Substitutions in a nanobody against a ComF family protein

Target, a ComF family protein from Bacillota: MDESTCKICLEKEQDIPISFFLDDEVIVCKKCLERFRVHKKTYRIHNVNYHILYEYDTWIEGLFFQFKEQRDIVLKDIFLYAEKDFLKKKLKSFDCIALCSGEEKRALRGFEPVLEIFKEVKEPIASPFYRTDSIKQSSLSKEQRKQIHCSLKKKICYPIRNRSRQLLLDDVITTGQTIKAALLLISCRDVLVLAAHPLWIEEHADDQIKHSFWK

Starting nanobody, numbered sequentially along the chain: QVQLQESGGGLVQAGGSLRLSCTVSGRTSDYDVFGWFRQAAGKGREFVAAMYAKDGSTYHTDSVKGRFTISKDSAKNTMYLQMNSLKPEDTAVYYCAHRDWLDGGSRPFDFSNWGQGTQVTVSS

Computed backbone of the complex, before any changes:
Amino acid sequence: MDESTCKICLEKEQDIPISFFLDDEVIVCKKCLERFRVHKKTYRIHNVNYHILYEYDTWIEGLFFQFKEQRDIVLKDIFLYAEKDFLKKKLKSFDCIALCSGEEKRALRGFEPVLEIFKEVKEPIASPFYRTDSIKQSSLSKEQRKQIHCSLKKKICYPIRNRSRQLLLDDVITTGQTIKAALLLISCRDVLVLAAHPLWIEEHADDQIKHSFWK
Amino acid sequence: QVQLQESGGGLVQAGGSLRLSCTVSGRTSDYDVFGWFRQAAGKGREFVAAMYAKDGSTYHTDSVKGRFTISKDSAKNTMYLQMNSLKPEDTAVYYCAHRDWLDGGSRPFDFSNWGQGTQVTVSS
């Protein structure tokens, strides 16, 4: 009855002549898929492998803006669409752990972006982190308040697993400080990030390695 | 610190065109993001468009897509917003904005440096 519509550009897909026989819905058209700056490279930093899917640019930032700030939950499955079957297979061998957003943003948004994006390719995903946004600042010096800005905590009831099979999930890396904070709280040798800022990539160019994650 | 100065605002008839300019001074980098926002009387500031300095890639909000175009003249260190097919609902104060790469990532199109604004009024 209805033709498949691309969730990004909202145009009807015209280039799928046999989709009716496959019973699969096209959710991202070929033109929009080609606009993702596919990176698929791994960086080794202090014995941790950072697996990067995309390079961050203004276009993917626009998609994150629609998804995160305009709360368009329909977009949750566009980010991994091209890699869905590959990542389903790859992530089977991992215990996946998601980073979280701040408490205020979670309450306003009504969902965790990392969880919603990655549950397309992996369940269960552990969410052992929280952020505190209630620190009594009246009792702290200005220097002490700088230390409170790194608010990431781990839930006490969540077991610490020191195994190479853990995979930390995040959506965007810029400076890497949130991921570094998480790595102090859990033992993890692998991180998968949807998108990395070009300056992060340039800064770590010498840390790039060949790795079987993307094979 | 980066400083921004808008110009080119004014009164224009519906259906008309106007080009806003944003002169950029101070230290910038190819990884910076530039944008335009607008604020109509009694409303919050609304995102209009953004441009990544390194490769010129752009994003336009749906209400202006196809009518407005963000661009940059690197030789003049000036960013533009070309506004075509103007409507009365485009009436607002338009702000040029800038973001350092260090400020991005967690919140898309969250900008840290702002110009003073220029008024655009579209009469019916």

All structures and binding effects here are model predictions, and experiments might show otherwise.

1. V33P+F109Y alters binder V33, which grazes target E61, and F109, which lies against target T58, E61, G62 and F65. The pair is predicted to be very harmful. No reliable pose emerges; proline may distort CDR1, or the added hydroxyl may crowd the target helix.

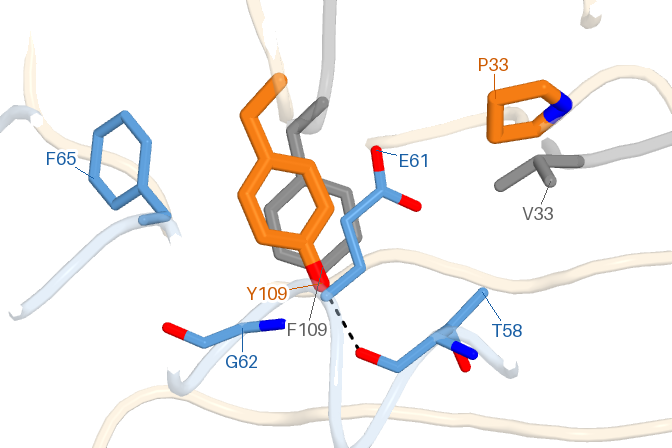
V33P+F109Y beside target T58, E61, G62 and F65, with old side chains gray, new ones orange and target residues blue. The close-ups each come from a single predicted structure, whose polar contacts are dashed; the text goes by what most predictions agree on, which may be fewer bonds.

2. W101Q+P108D changes two CDR3 residues: W101 contacts target T174, H197 and L199, and P108 contacts target E61, F64, F65, K68 and E69. This step is predicted to be damaging. The pose is uncertain, but both substitutions put polar groups against partly hydrophobic surfaces, a plausible cost.

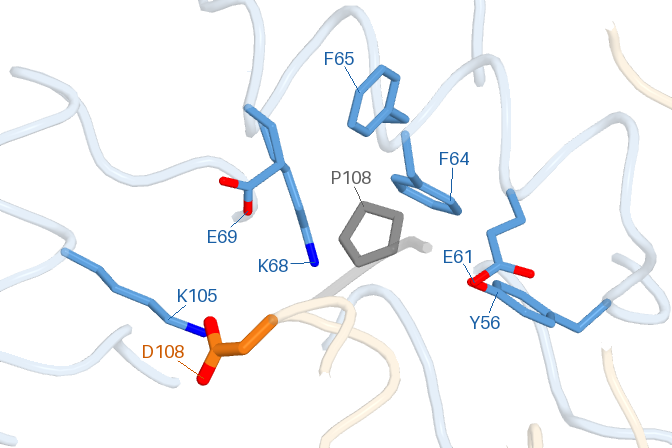
P108D, overlaid on the earlier pose, near target E61, F64, F65 and E69.

3. W101L+P108L puts leucine at the same two sites, facing target L199 and F65 respectively. The predicted effect is severely harmful, with no dependable pose. Hydrophobicity alone seems insufficient, and shape probably matters at one or both positions.

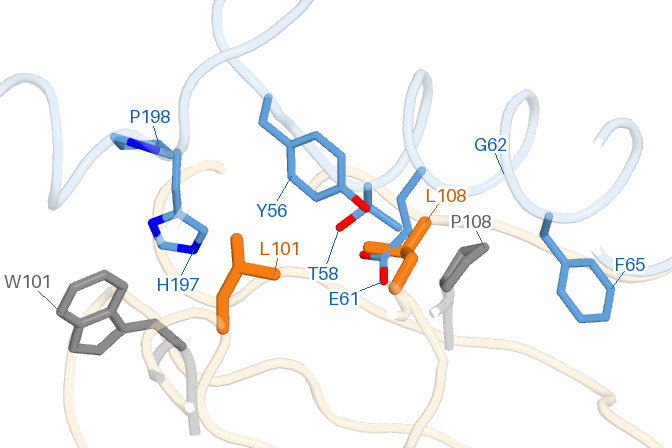
W101L+P108L, overlaid on the earlier pose, near target E61, F65 and H197.

4. Y31P+F109Y repeats the tyrosine substitution beside target G62 and replaces binder Y31, which rests on target H197, P198 and L199 and hydrogen-bonds to E202. It is predicted to be highly damaging. The binder cannot be placed reliably, and either the lost ring or the added hydroxyl could be responsible.

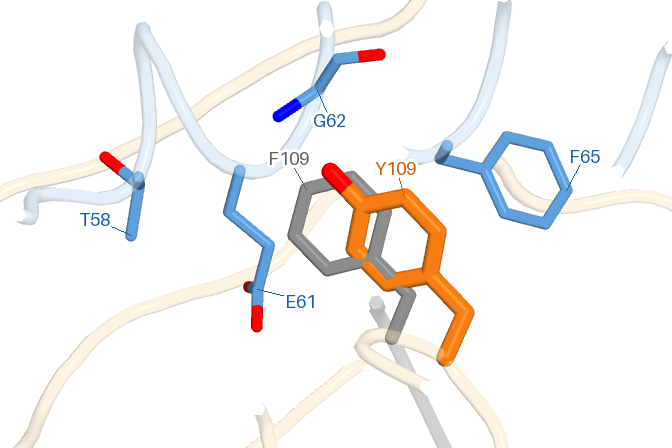
F109Y with target T58, E61, G62 and F65.

5. W101Y+D103F exchanges the ring facing target T174, H197 and L199 and replaces an aspartate that has no steady partner. The pair is predicted to be helpful and becomes the running best. Binder Y101 keeps those contacts and hydrogen-bonds to the target T174 backbone, while F103 meets target S138. The new bond, the added nonpolar surface or both may contribute.

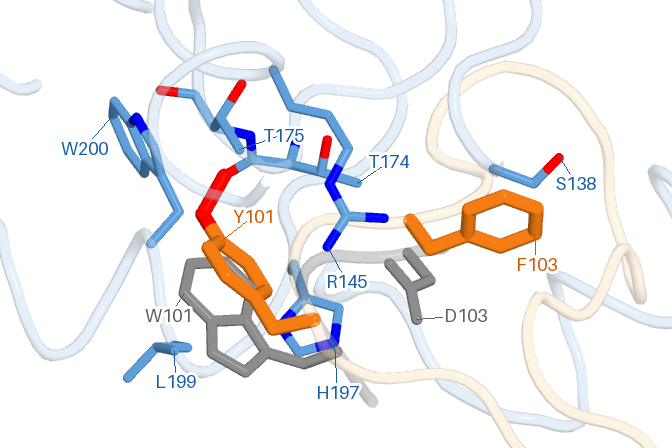
W101Y+D103F with target S138, T174, H197 and L199.

6. S57I+F103D replaces a CDR2 serine hydrogen-bonded to target T58 and removes the ring on target S138. The combination is predicted to be harmful. Binder I57 contacts target D57, T58 and W59, and D103 forms a salt bridge with target R145, but binder P108 loses target E69. The new contacts apparently fail to make up for the serine hydroxyl or the phenyl ring.

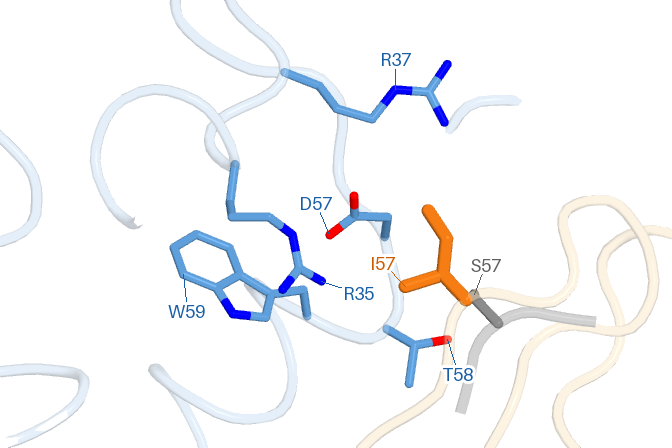
S57I with target D57, T58 and W59.

7. Y52D+G104D alters binder Y52, now lying on target D57 and T58 and hydrogen-bonded to E61, and G104, which brushes target Q137. This step is predicted to be advantageous and is carried forward. Binder D52 makes a backbone hydrogen bond to target T58, D104 settles against target Q137, and F103 moves from target S138 to Y56. The gain may reflect a resettling of CDR3.

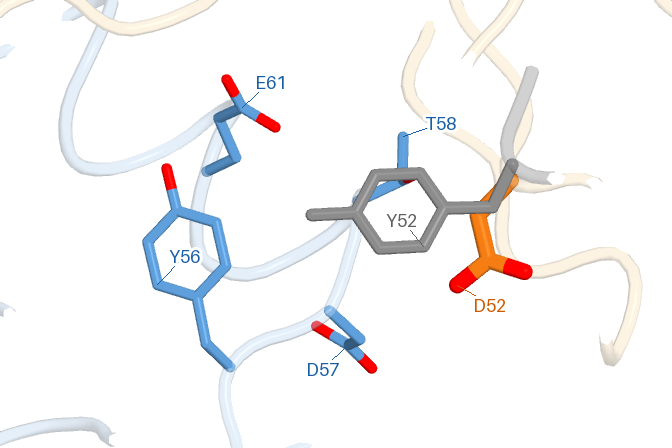
Y52D with target Y56, D57, T58 and E61.

8. V33S+P108V changes a valine in marginal contact with target T58 and the proline beside target F64 and F65. Predicted to be tolerated, with essentially no change, it is not retained. Binder S33 stays peripheral, and V108 holds target E61, F64 and F65 but not K68 or E69. Compact, nonpolar valine may approximate the shape of proline.

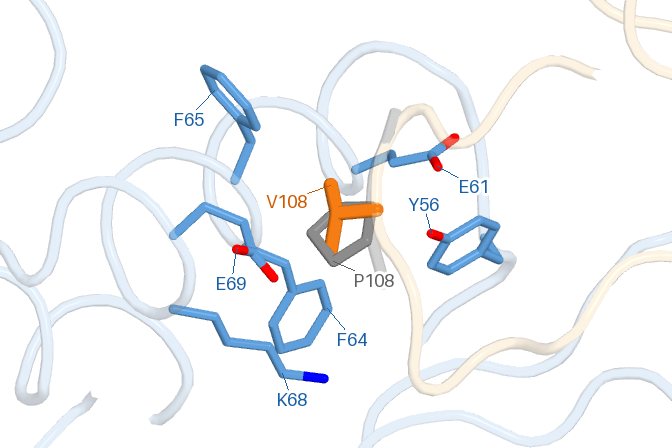
P108V with target E61, F64, F65, K68 and E69.

9. D100E+F109L lengthens an aspartate that touches target K142 and pairs with R145, and removes the ring over target G62 and F65. The result is predicted to be very damaging. No trustworthy pose remains; a displaced carboxylate or poorer coverage of the helix could explain the loss.

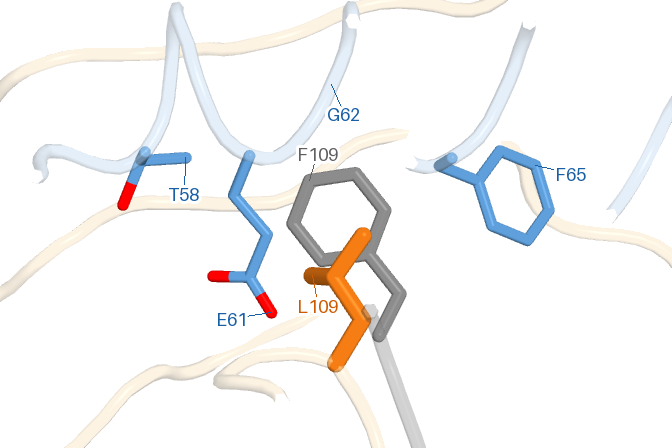
F109L, overlaid on the earlier pose, near target T58, E61, G62 and F65.

10. D55N+R107G neutralizes an aspartate paired with target R37 and removes an arginine lying against the like-charged target K105. The pair is predicted to be harmless but no improvement, so the running best stands. Binder N55 hydrogen-bonds to target R37 and E55, while G107 makes little contact. Neither charge appears essential, although opposing effects could cancel.

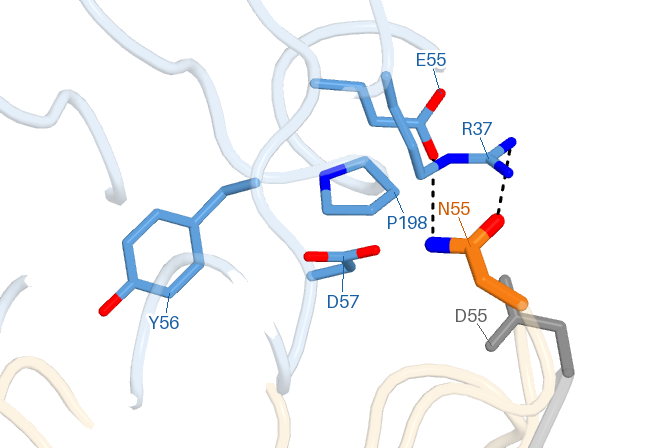
D55N with target R37, E55 and D57.

11. Y31V+L102A shortens binder Y31, on target H197 to L199, and L102, which lies along target K142 and K146. This is predicted to be strongly harmful. The binding geometry is unresolved, but both substitutions remove surface that probably supports packing.

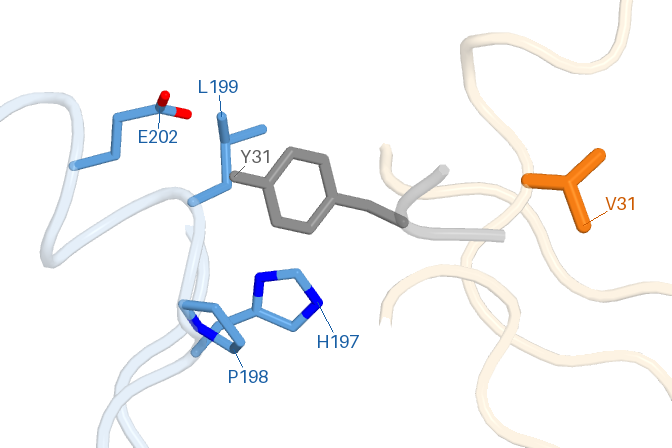
Y31V, overlaid on the earlier pose, near target H197, P198, L199 and E202.

12. Y101L+P108F takes the ring away from target L199 and introduces one where proline meets target F64 and F65. The exchange is predicted to be severely damaging and yields no reliable pose. Phenylalanine may be too bulky for the proline site, and leucine may substitute poorly for tyrosine.

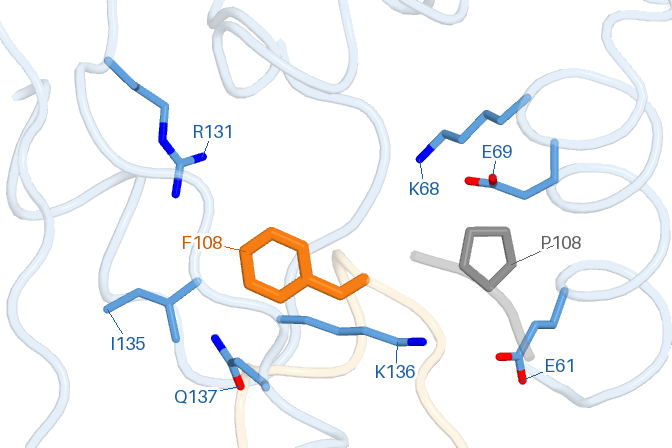
P108F, overlaid on the earlier pose, near target E61, K68, E69 and K136.

13. R107W+D110M replaces the arginine beside target K105 and an aspartate that pairs with target K136 and hydrogen-bonds to S138. A very harmful effect is predicted. Without a credible pose, the lost salt bridge and the bulk of tryptophan remain only candidate causes.

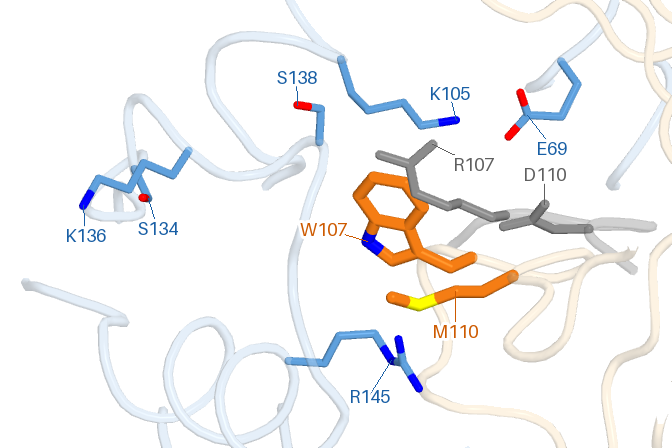
R107W+D110M with target K105, K136 and S138.

14. D52I+F103L alters binder D52, whose backbone bonds to target T58, and F103, now against target Y56, T174 and H197. This step is predicted to be highly damaging, and the placement is uncertain. Leucine may fit the aromatic neighbors less well, or branched isoleucine may disturb CDR2.

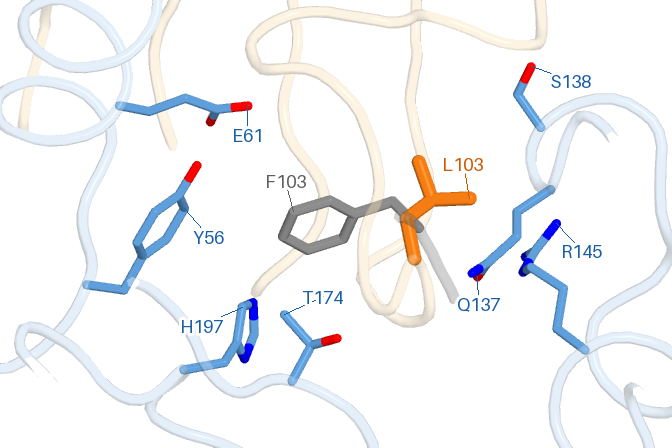
F103L with target Y56, T174 and H197.

15. Y59F+Y101L changes binder Y59, which touches target T58 and G62 and hydrogen-bonds to Q66, and Y101, on target L199. The pair is predicted to be very harmful. Binder F59 still packs but lacks the hydrogen bond, L101 scarcely reaches target L199, and binder D100 and L102 lose their bonds to target R145. The cost may therefore include a wider shift of CDR3.

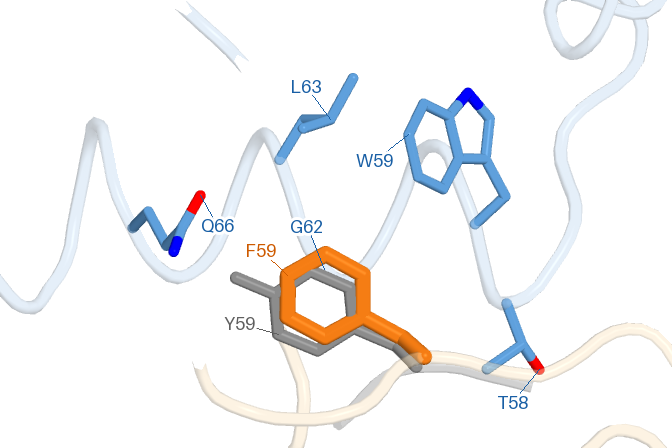
Y59F with target T58, W59, G62 and Q66.

16. P108N+S112Q replaces the proline on target F64 and F65 and a serine touching target S138. It is predicted to be strongly damaging, leaving no dependable pose. A polar amide may suit the phenylalanines poorly, though the longer glutamine could also interfere.

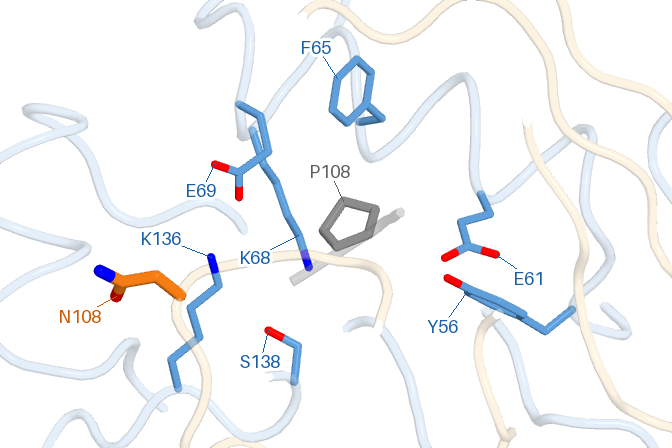
P108N, overlaid on the earlier pose, near target E61, F65, K68 and E69.

17. Y101L+S106R changes the tyrosine on target L199 and a serine that skims target K68, E69 and R109. The predicted outcome is harmful. Binder L101 retains its contact and R106 forms salt bridges with target D170 and D171, but also approaches target R131. That repulsion, or the missing ring, may outweigh the new pairing.

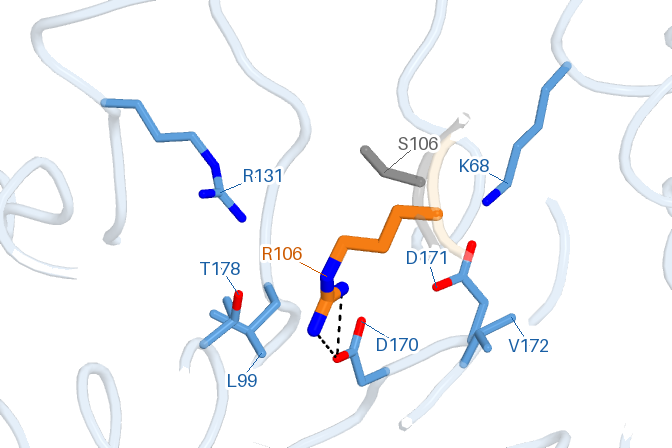
S106R with target K68, R131, D170 and D171.

18. D55S+G105A replaces the aspartate paired with target R37 and a glycine loosely adjoining target K68, V172 and T174. This step is predicted to be helpful and becomes the running best. Binder S55 gives up the salt bridge, while A105 meets target V172 and makes a backbone hydrogen bond to K68. Binder D104 and S106 gain a salt bridge and a hydrogen bond, respectively, with target K105. The methyl group may fill a gap and steady the loop, although its effect is not isolated.

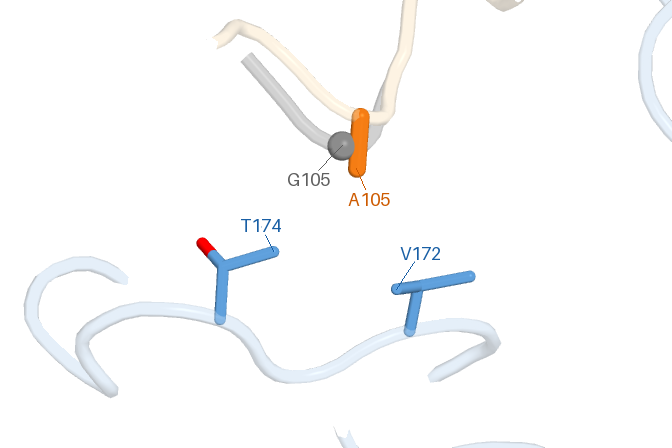
G105A with target V172 and T174.

The overall best design carries Y52D+D55S+W101Y+D103F+G104D+G105A and is predicted to be far better than the start, with a confidently modelled interface: QVQLQESGGGLVQAGGSLRLSCTVSGRTSDYDVFGWFRQAAGKGREFVAAMDAKSGSTYHTDSVKGRFTISKDSAKNTMYLQMNSLKPEDTAVYYCAHRDYLFDASRPFDFSNWGQGTQVTVSS

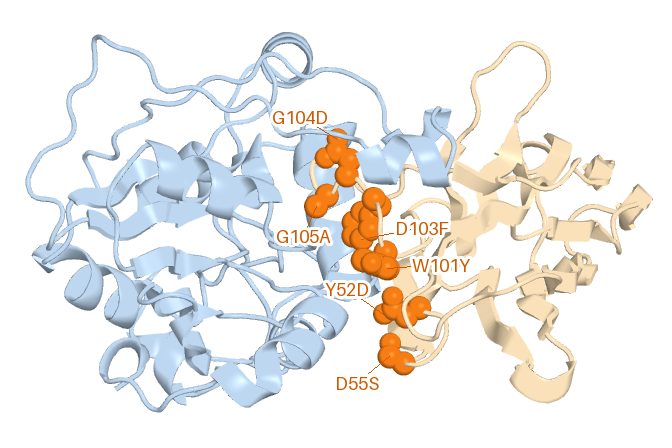
The final complex, with the target pale blue, the binder pale orange and substituted side chains as orange spheres.

The predictions favor a binder that covers the target helix around G62 and F65 with F47, Y59, F109 and a compact nonpolar residue at 108, either proline or valine. They also favor aromatic rings at binder positions 31, 101 and 103, around target Y56, T174 and H197 to L199, with leucine at 102 along target K142 and K146 and alanine at 105 against target V172. Binder D100, D104 and D110 complement target R145, K105 and K136, and binder R99 pairs with target E61. Small polar residues suit binder positions 52, 55 and 57, and charge appears dispensable at 55 and 107.

Because substitutions come in pairs, these individual preferences are inferences. The predictions disfavor designs that trade interface rings for aliphatic side chains, add a hydroxyl at binder position 109, or put polar or bulky groups at 108, and a new salt bridge does not by itself ensure a better design.